The target is the CxC6 like cysteine cluster associated with KDZ domain-containing protein, from Agaricales, and the binder is an antibody Fv with a heavy and a light chain.

Target sequence: MCKDEVYGDWYRGCSHFVKSYYSGVRFDCNSQYCALSPSHVHMAVNCPCPKVATDERRIQNMFHKACDDCRSAEFARRVGR

Starting binder sequence, numbered sequentially along each chain: VH: QVQLQQSGAELMKPGASVKISCKATGYIFDESPDEWVKQRPGHGLEWIGEILIFFGFTHYNEKFKGKATFTADKSSNTAYMQLSSLTSEDSAVYYCARRVGIGFLVGYYWGQGTSVTVSS VL: DIKMTQSPSSMYASLGERVTITCKASQDVDDYLNWFQQKPGKSPKTLIYRTDNLHDGVPSRFSGSGSGQDYSLTISSLEYEDMGIYYCLQDGELPLTFGSGTKLEIK

In silico complex, binder last:
Amino acid sequence: MCKDEVYGDWYRGCSHFVKSYYSGVRFDCNSQYCALSPSHVHMAVNCPCPKVATDERRIQNMFHKACDDCRSAEFARRVGR
Amino acid sequence: QVQLQQSGAELMKPGASVKISCKATGYIFDESPDEWVKQRPGHGLEWIGEILIFFGFTHYNEKFKGKATFTADKSSNTAYMQLSSLTSEDSAVYYCARRVGIGFLVGYYWGQGTSVTVSS
Amino acid sequence: DIKMTQSPSSMYASLGERVTITCKASQDVDDYLNWFQQKPGKSPKTLIYRTDNLHDGVPSRFSGSGSGQDYSLTISSLEYEDMGIYYCLQDGELPLTFGSGTKLEIK
């Protein structure tokens, strides 16, 4: 499958990768049977070939602390005890 | 269950380079860093740095910049640490560890250690 | 770098005794404090992560506590298998830093 480049932040405190934005860069899979690839050979309008890309993740920033969602969840857990 | 297997003991000459491997098996997330730690008798435990294997993202303890270099093989979930310009002060046991888990449920799984001896 | 001051450096204790080991950080580590046990010739074993969370397979006689700069590891009733060296580690800031260790021996 082709891959779409996505940048995000890695939160070391909770080990989460949080997506920020897709760069618009696509890494071609070079498959004749991938509808997203320039190598795709089918001309039919209803070609059954897959039209889905996966993510190629890139870390742009690292933060020491847990992400906001994890910090909120920890606070809620402590209060709800 | 997470297991870390390190490469075997190394006897090295001063000035040489050595490359230590750390292969992880079991359930591991792409976001789990591989940590490298040095242990010498009388010097405790020192953190060398870390690598996120699947991202190639690295951070080094300033003390070890120029000494240690991290690389990885994503397909085998293997991290590597290369030590350059070896001296007797590099003689130690080196551990890899994986910080595994998500959120506040994170813990460390340790490799068995790799002994590096630098002879004169 | 955050300095971790661990106390005591060594101690003797009796079977069944309550044992407490402390770790003081030079600055607030926001509960990012871990405890490890190491036996001679073996790799470290994780006991406690994030101050007070028991790692899988660790006996319930181990517990952790603390906040800010001051943290403790407690063994409620010492057993023979608990002999070894104990280390704290802060992982709230880079570089990661370890305490100097506490050697626990049974008299």

The structures below, and every effect on binding, are computed by a structure prediction model that judges the interface; nothing here is measured.

The first step makes three mutations to the starting design, our first parent sequence: tryptophan in place of heavy Glu50, glutamine in place of heavy Phe55 and tyrosine in place of heavy Gly103. Carrying them, the binder is predicted to bind worse than the parent sequence, which stays. In the parent, Glu50 forms a salt bridge with target Arg12, Phe55 packs against target Phe17, Arg57 and Ile59, and Gly103 only grazes the target. The model finds no reliable placement for the variant, so its new contacts can't be read. One plausible factor is that tryptophan has no negative charge to offer Arg12.

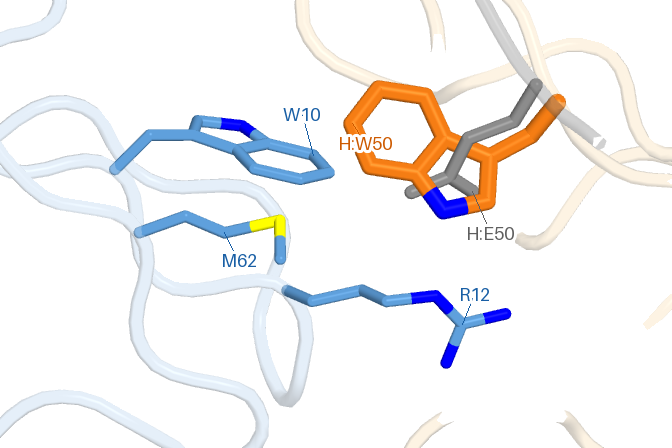
Tryptophan in place of heavy Glu50, with target Trp10, Arg12 and Met62; the old side chain is gray, the new one orange and the target's residues blue. The close-ups each come from a single predicted structure, whose polar contacts are dashed; the discussion ignores those that don't recur across predictions.

Next come serine in place of heavy Gly103, glycine in place of heavy Val106 and asparagine in place of light Gly92. For this variant, binding to the target probably deteriorates, and the parent sequence is kept. Gly103 and Val106 touch the target only lightly, and their replacements hold no lasting contact with it. Asn92 grazes target His64 just as Gly92 does, while heavy Leu105 newly packs on target Gly13. We may infer that glycine at 106 gives up a little hydrophobic surface, but the contact changes are small and don't fully explain the result.

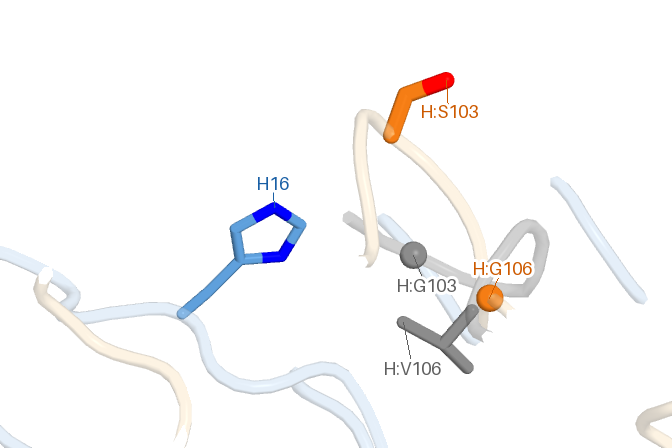
Serine in place of heavy Gly103 and glycine in place of heavy Val106, near target His16, with the old binder laid onto the new pose.

The third step puts asparagine in place of heavy Phe55, glutamine in place of heavy Arg99 and serine in place of heavy Gly103. Within the binder, this change is predicted to decrease affinity for the target by a large margin, so the parent sequence stands. Arg99's side chain hydrogen-bonds to the backbone of target Arg12 and Gly13, even though it sits near Arg12's like charge. Again the model offers no pose worth interpreting. Asparagine is small and polar, so it probably can't replace Phe55's broad hydrophobic face; the share owed to Arg99 stays unknown.

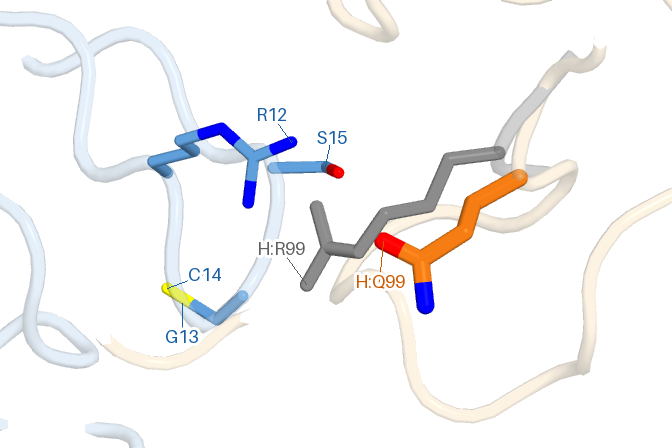
Glutamine in place of heavy Arg99, with target Arg12, Gly13, Cys14 and Ser15; the variant is laid onto the earlier design's pose.

Now we take leucine in place of heavy Pro33, tyrosine in place of light Asp31 and phenylalanine in place of light Leu94. For this variant, we'd expect binding to be stronger than the parent sequence's, and it becomes the new parent. Residue 33 shifts from target Trp10 to target Arg12. Asp31 merely grazes target Arg78, whereas Tyr31 packs on it. Phe94 keeps Leu94's contacts with target Arg12 and His64, and the backbones of light Asp91, Gly92 and Glu93 now hydrogen-bond to His64. In exchange, heavy Glu31 and Phe55 lose their packing on target Phe17, and Glu31 its backbone bond to Trp10. A likely contributor is the larger aromatic surface on the light chain, though the three mutations aren't separated.

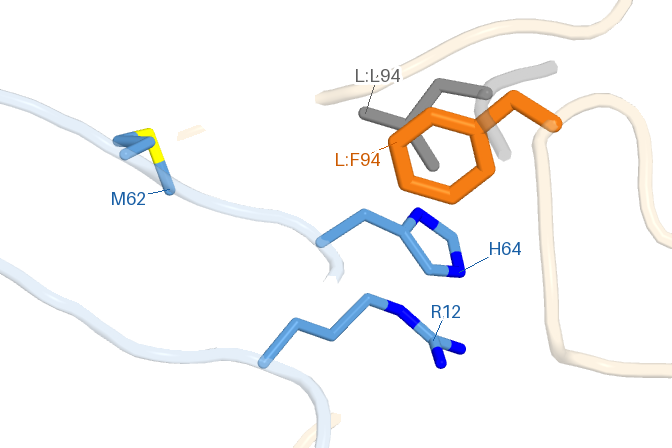
Phenylalanine in place of light Leu94, with target Arg12, Met62 and His64.

On this new parent, the next step tries proline in place of heavy Phe54, glycine in place of light Asp91 and tyrosine in place of light Phe94. Of the two, the parent sequence and this variant, the better predicted binder of the target is the parent sequence. Tyr94 still packs on target Arg12 and His64, so its listed contacts don't account for the drop. Gly91 loses the backbone hydrogen bonds that Asp91 makes to those same two residues, and Pro54 gives up a light touch on target Arg57. Glycine is flexible, so it may hold this loop less firmly. New packing on target Met62 and Ile59 evidently doesn't compensate.

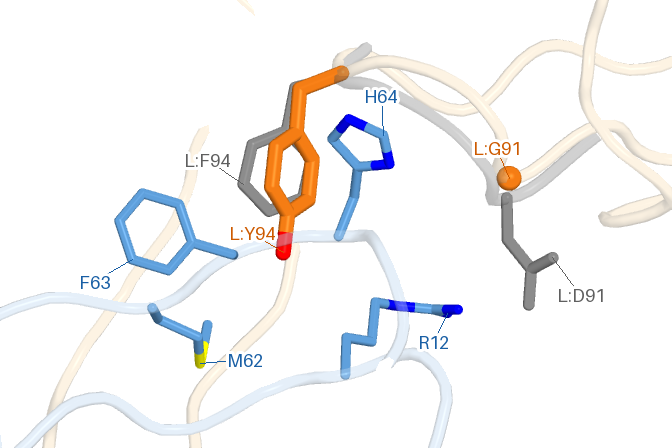
Tyrosine in place of light Phe94 and glycine in place of light Asp91, with target Arg12, Met62, Phe63 and His64; the old binder is laid onto the new pose.

Here the mutations are valine in place of heavy Leu33, aspartate in place of heavy Phe104 and tyrosine in place of light Asp91. Carrying them, the binder is predicted to bind far worse than the parent sequence, which is retained. Phe104 packs on target Ala66, Cys70 and Glu74. Asp104 instead touches target Ala73 and forms a salt bridge with target Arg77. Val33 moves back to target Trp10, and Tyr91 keeps its backbone bond to Arg12 but not the one to His64. The new salt bridge probably can't repay the lost aromatic surface at 104, although the other two mutations may share the blame.

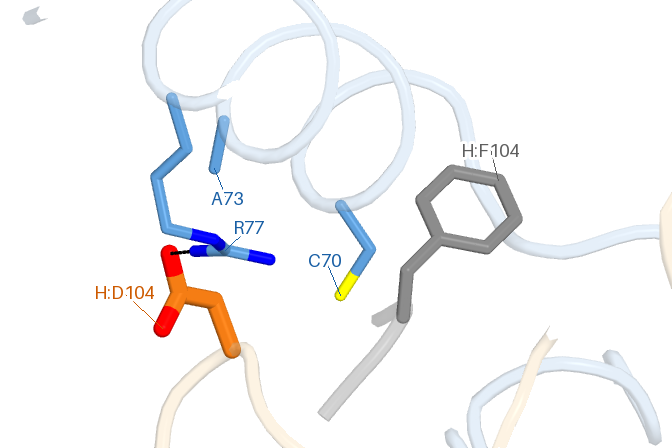
Aspartate in place of heavy Phe104, with target Cys70, Ala73 and Arg77; the old binder is laid onto the new pose.

The following step has tyrosine in place of heavy Phe55, valine in place of heavy Phe104 and tyrosine in place of light Glu93. For this variant, binding to the target probably deteriorates, and the parent sequence carries on. Tyr55 packs on target Arg57 and Ile59 just as Phe55 does. Val104, however, reaches only Glu74, and Tyr93 loses the backbone bond to target His64. Valine is hydrophobic but much smaller than phenylalanine, which suggests that size matters at 104 as well as greasiness.

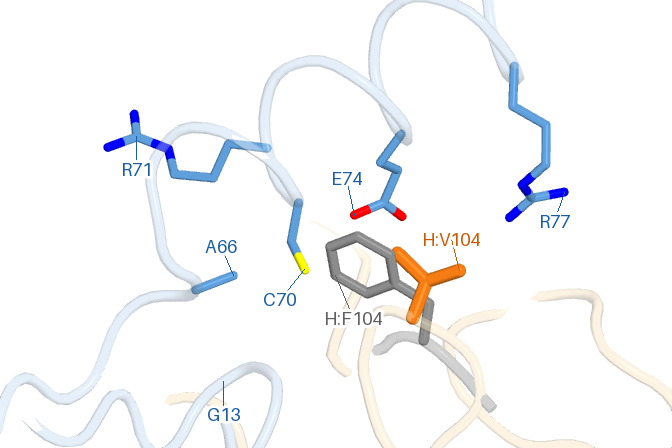
Valine in place of heavy Phe104, with target Gly13, Ala66, Cys70, Arg71, Glu74 and Arg77.

We then see valine in place of heavy Phe55, aspartate in place of heavy Arg99, phenylalanine in place of light Tyr32 and glutamate in place of light Asp91. Within the binder, this change is predicted to decrease affinity for the target, so the parent sequence remains. Asp99 only grazes target Ser15, where Arg99 bonds to Ser15 and to the backbone of Arg12. Phe32 keeps its packing on target Gly13 but, without a hydroxyl, loses the bond to Ala66's backbone. Glu91 gains a salt bridge with Arg12. The shorter aspartate probably can't reach what arginine reaches at 99.

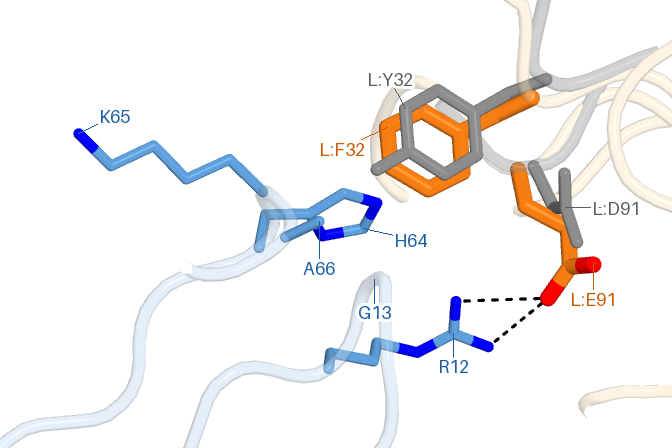
Phenylalanine in place of light Tyr32 and glutamate in place of light Asp91, with target Arg12, Gly13, His64, Lys65 and Ala66.

This step combines serine in place of heavy Ile102, threonine in place of light Tyr32, tyrosine in place of light Arg50 and tyrosine in place of light Phe94. For this variant, we'd expect binding to be much weaker than the parent sequence's, and we go back to the parent. Ile102 packs on target His16, while Ser102 merely brushes it. Thr32 has no ring and keeps no lasting contact, losing both Gly13 and Ala66. Tyr50 trades Arg50's salt bridge with target Glu74 for packing, plus a hydrogen bond to target Arg78. Tyr94 again holds its predecessor's contacts. The missing ring at 32 is a reasonable suspect, but not an isolated one.

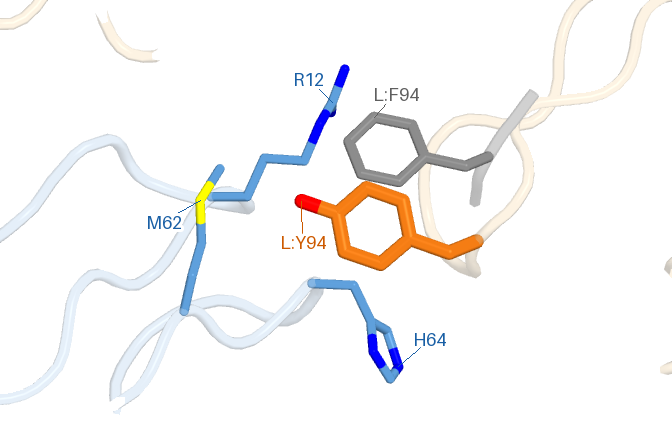
Tyrosine in place of light Phe94, with target Arg12, Met62 and His64.

Consider asparagine in place of heavy Phe55, aspartate in place of heavy Tyr108, asparagine in place of light Asp52 and methionine in place of light Leu96. Of the two, the parent sequence and this variant, the better predicted binder of the target is the parent sequence, by a wide margin. Phe55 packs on target Arg57 and Ile59, and Asp52 forms a salt bridge with target Arg78; Tyr108 and Leu96 only skim Arg12. The variant's pose is too uncertain to show what replaces these contacts. Asparagine is neutral, so at 52 it can't pair ionically with Arg78, which may be part of the loss.

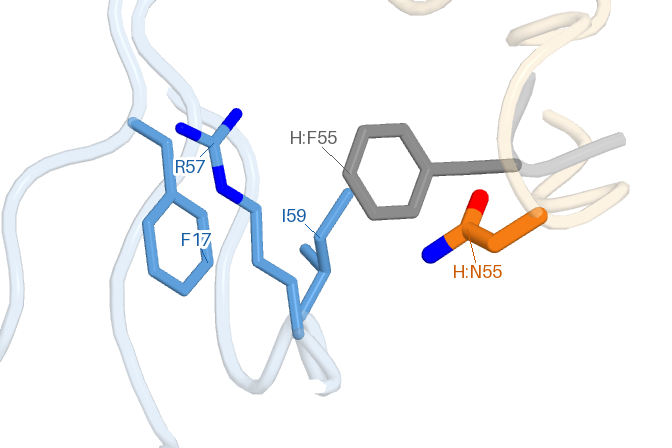
Asparagine in place of heavy Phe55, with target Phe17, Arg57 and Ile59.

Leucine in place of heavy Asp30, serine in place of heavy Phe54 and phenylalanine in place of heavy Gly103 come next. Carrying them, the binder is predicted to bind about as well as the parent sequence, which is not replaced. Leu30 loses Asp30's salt bridge with target Arg57, and Ser54 loses a faint touch on the same residue. Phe103 grazes target Cys14 and His16, but the backbone bond between Gly103 and Cys14 is gone. Meanwhile heavy Phe55 packs on Trp10, Phe104 on Arg77 and Leu105 on Glu74. These gains may offset the losses, which would make the salt bridge at 30 dispensable.

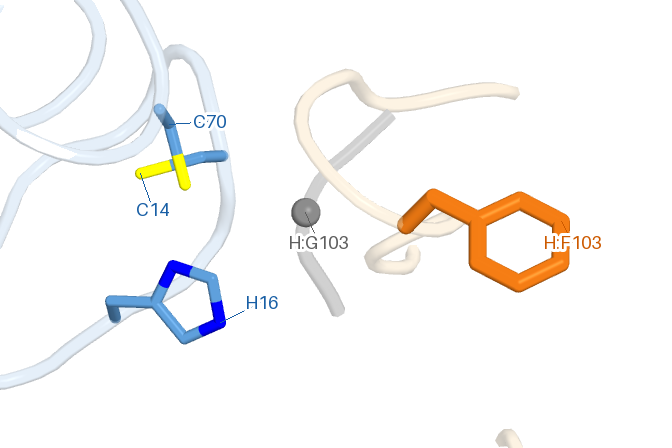
Phenylalanine in place of heavy Gly103, with target Cys14, His16 and Cys70.

Now the step is tryptophan in place of heavy Asp30, aspartate in place of heavy Phe55, isoleucine in place of light Asp91 and asparagine in place of light Glu93. For this variant, binding to the target probably deteriorates sharply, and the parent sequence is kept. Asp55 forms a salt bridge with target Arg57 and still touches Ile59. Trp30 finds no stable partner, and the light chain's backbone bonds to target Arg12 and His64 fall away. One ionic contact at 55 probably doesn't repay a large aromatic surface, though the weakened light-chain loop may matter too.

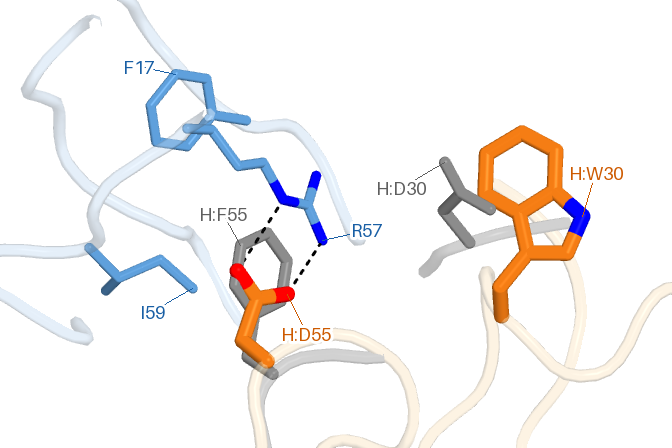
Aspartate in place of heavy Phe55 and tryptophan in place of heavy Asp30, with target Phe17, Arg57 and Ile59.

The next set is tyrosine in place of heavy Glu31, phenylalanine in place of light Tyr32, histidine in place of light Arg50 and glutamine in place of light Gly92. Within the binder, this change is not predicted to alter affinity for the target appreciably, so the parent sequence stays. Glu31 packs on target Trp10 and Ser15 and forms a salt bridge with Arg57. Tyr31 packs on Trp10 and Phe17 and hydrogen-bonds to Arg57. Phe32 again keeps Gly13 and loses Ala66, His50 keeps a hydrogen bond to Glu74, and Gln92 keeps the backbone bond to His64. Tyrosine, both aromatic and polar, seems a fair substitute at 31.

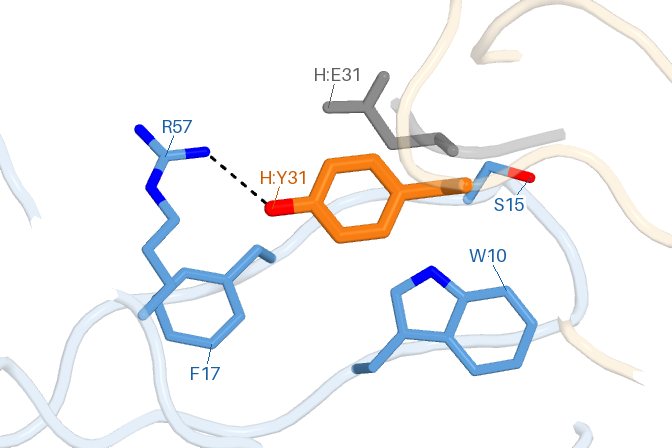
Tyrosine in place of heavy Glu31, with target Trp10, Ser15, Phe17 and Arg57.

Four mutations follow: arginine in place of heavy His59, methionine in place of light Tyr31, histidine in place of light Tyr32 and valine in place of light Thr51. For this variant, we'd expect binding to be weaker than the parent sequence's, and the parent is retained. Arg59 loses His59's packing on target Met62. Met31 still packs on target Arg78, but His32 only skims Gly13 and drops the bond to Ala66's backbone. Heavy Arg99 does gain a bond to Gly13's backbone. A charged arginine is probably a poorer neighbor for the hydrophobic Met62 than histidine is.

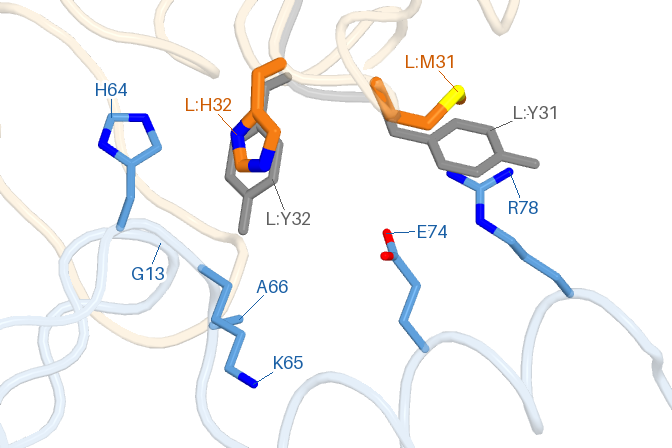
Histidine in place of light Tyr32 and methionine in place of light Tyr31, with target Gly13, His64, Lys65, Ala66, Glu74 and Arg78.

We turn to phenylalanine in place of heavy Leu52, histidine in place of light Tyr32 and tyrosine in place of light Phe94. Of the two, the parent sequence and this variant, the better predicted binder of the target is the parent sequence. Phe52 actually gains contacts, packing on target Ile59 and Met62 as well as Trp10. On the light chain, His32 has only glancing contacts and Tyr94 keeps His64 but loses Arg12. The smaller histidine ring probably fills the space at 32 less well. More contacts at one position clearly don't guarantee a better prediction.

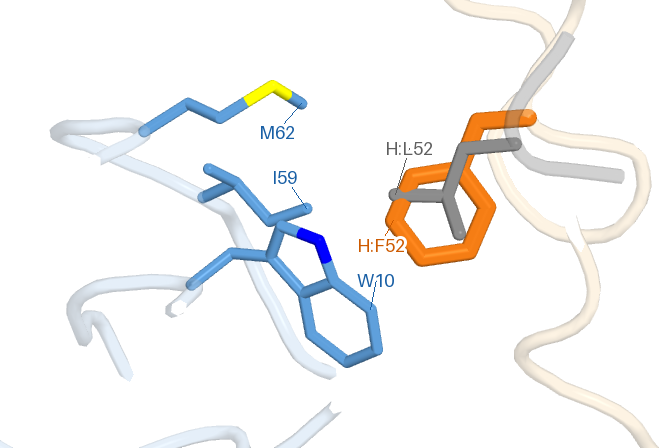
Phenylalanine in place of heavy Leu52, with target Trp10, Ile59 and Met62.

This step makes aspartate in place of heavy Glu31, serine in place of heavy Gly101, lysine in place of light His55 and leucine in place of light Gly92. Carrying them, the binder is predicted to bind better than the parent sequence, and it becomes the new parent. Asp31 keeps the packing on target Trp10 and the salt bridge with Arg57. Ser101 hydrogen-bonds to target His16 and to Cys14's backbone, where Gly101 only grazes Ser15. Leu92 keeps the backbone bond to His64 and adds packing on target Lys65. Residue 55 has no steady contact before or after. Serine's hydroxyl, which glycine lacks, plausibly helps, but no variant isolates it.

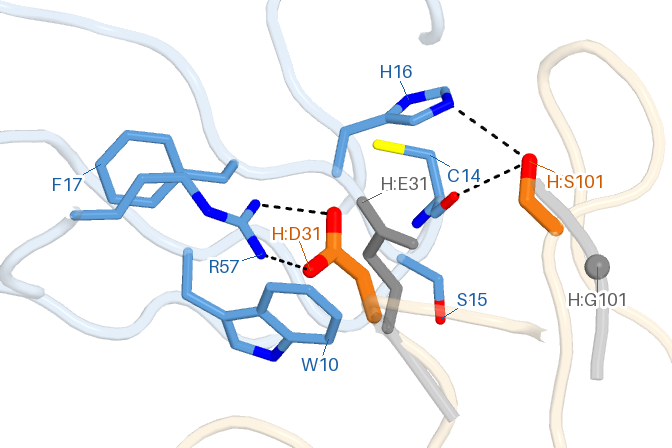
Aspartate in place of heavy Glu31 and serine in place of heavy Gly101, with target Trp10, Cys14, Ser15, His16, Phe17 and Arg57.

Against this newer parent we test glutamate in place of heavy Phe55, glutamate in place of heavy Arg99, methionine in place of heavy Val106 and tyrosine in place of light Thr51. For this variant, binding to the target probably deteriorates badly, and the parent sequence holds. Phe55 packs on target Arg57 and Ile59, Arg99 bonds to Arg12's backbone, and Val106 packs on Gly13, Cys14 and Ser15. The model can't place the variant with any assurance. Charged glutamate is likely a poor stand-in for Phe55 beside hydrophobic Ile59, though the other mutations may contribute.

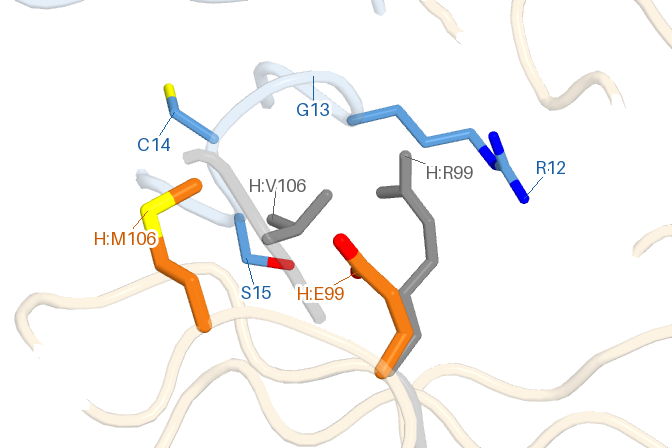
Glutamate in place of heavy Arg99 and methionine in place of heavy Val106, with target Arg12, Gly13, Cys14 and Ser15; the variant is laid onto the earlier design's pose.

Another step brings methionine in place of heavy Glu50, leucine in place of heavy Phe104 and asparagine in place of light Asp52. Within the binder, this change is predicted to decrease affinity for the target greatly, and the parent sequence is kept. Met50 packs on target Met62 but loses the salt bridge with Arg12. Asn52 loses the one with Arg78. Leu104 touches only Ala73, where Phe104 also covers Cys70, Glu74 and Arg77. Two neutral side chains now face arginines that had acidic partners, a likely part of the loss.

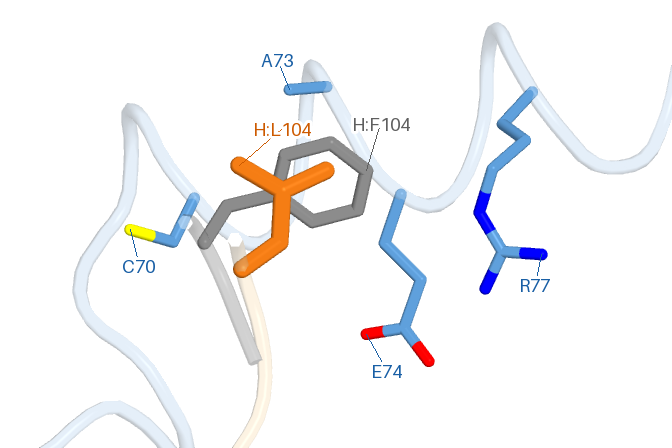
Leucine in place of heavy Phe104, with target Cys70, Ala73, Glu74 and Arg77.

The best design overall is therefore the one with Asp31 and Ser101 on the heavy chain and Lys55 and Leu92 on the light, built on the earlier heavy Leu33 and light Tyr31 and Phe94. It is predicted to bind much better than the starting design, and the model is moderately confident in its interface.

Final binder sequence: VH: QVQLQQSGAELMKPGASVKISCKATGYIFDDSLDEWVKQRPGHGLEWIGEILIFFGFTHYNEKFKGKATFTADKSSNTAYMQLSSLTSEDSAVYYCARRVSIGFLVGYYWGQGTSVTVSS VL: DIKMTQSPSSMYASLGERVTITCKASQDVDYYLNWFQQKPGKSPKTLIYRTDNLKDGVPSRFSGSGSGQDYSLTISSLEYEDMGIYYCLQDLEFPLTFGSGTKLEIK

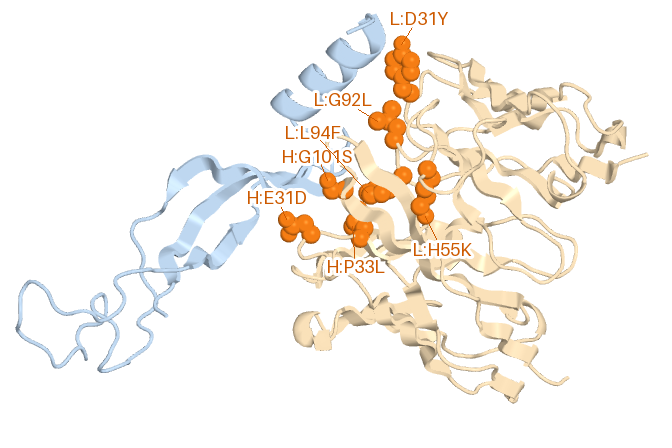
The whole final complex, with the target in pale blue, the binder in pale orange and the side chains that differ from the start as orange spheres.

What, then, does this target want from a binder? The predictions favor large aromatics at heavy 55 and 104. Every replacement tried at either position, whether polar, charged or smaller and hydrophobic, belongs to a weaker variant. Even tyrosine at 55 does, though it keeps the contacts and comes with a smaller residue at 104.

The target's arginines favor acidic partners: heavy Glu50 for Arg12, light Asp52 for Arg78 and heavy Asp31 for Arg57. Neutral replacements at 50 and 52 appear only in weaker variants, whereas tyrosine at 31 holds its own. Heavy Asp30 looks less essential, since one variant without it is level with its parent. Heavy Arg99 should stay despite its closeness to Arg12, because glutamine, aspartate and glutamate all accompany losses.

On the light chain, an aromatic residue suits position 32. Phenylalanine there appears in one level variant and one weaker one, while threonine and histidine appear only in weaker ones. Phenylalanine is favored at 94 over tyrosine, though the contacts don't say why. Asp91 is best left alone, and leucine at 92 and serine at heavy 101 are promising but unproven individually.

The things to avoid are polar or charged side chains where Phe55 and Phe104 sit, neutral ones where an acid faces arginine, and the assumption that an extra contact means better binding. Because the mutations always came in groups, each of these lessons is a tendency in the predictions, to be tested one position at a time.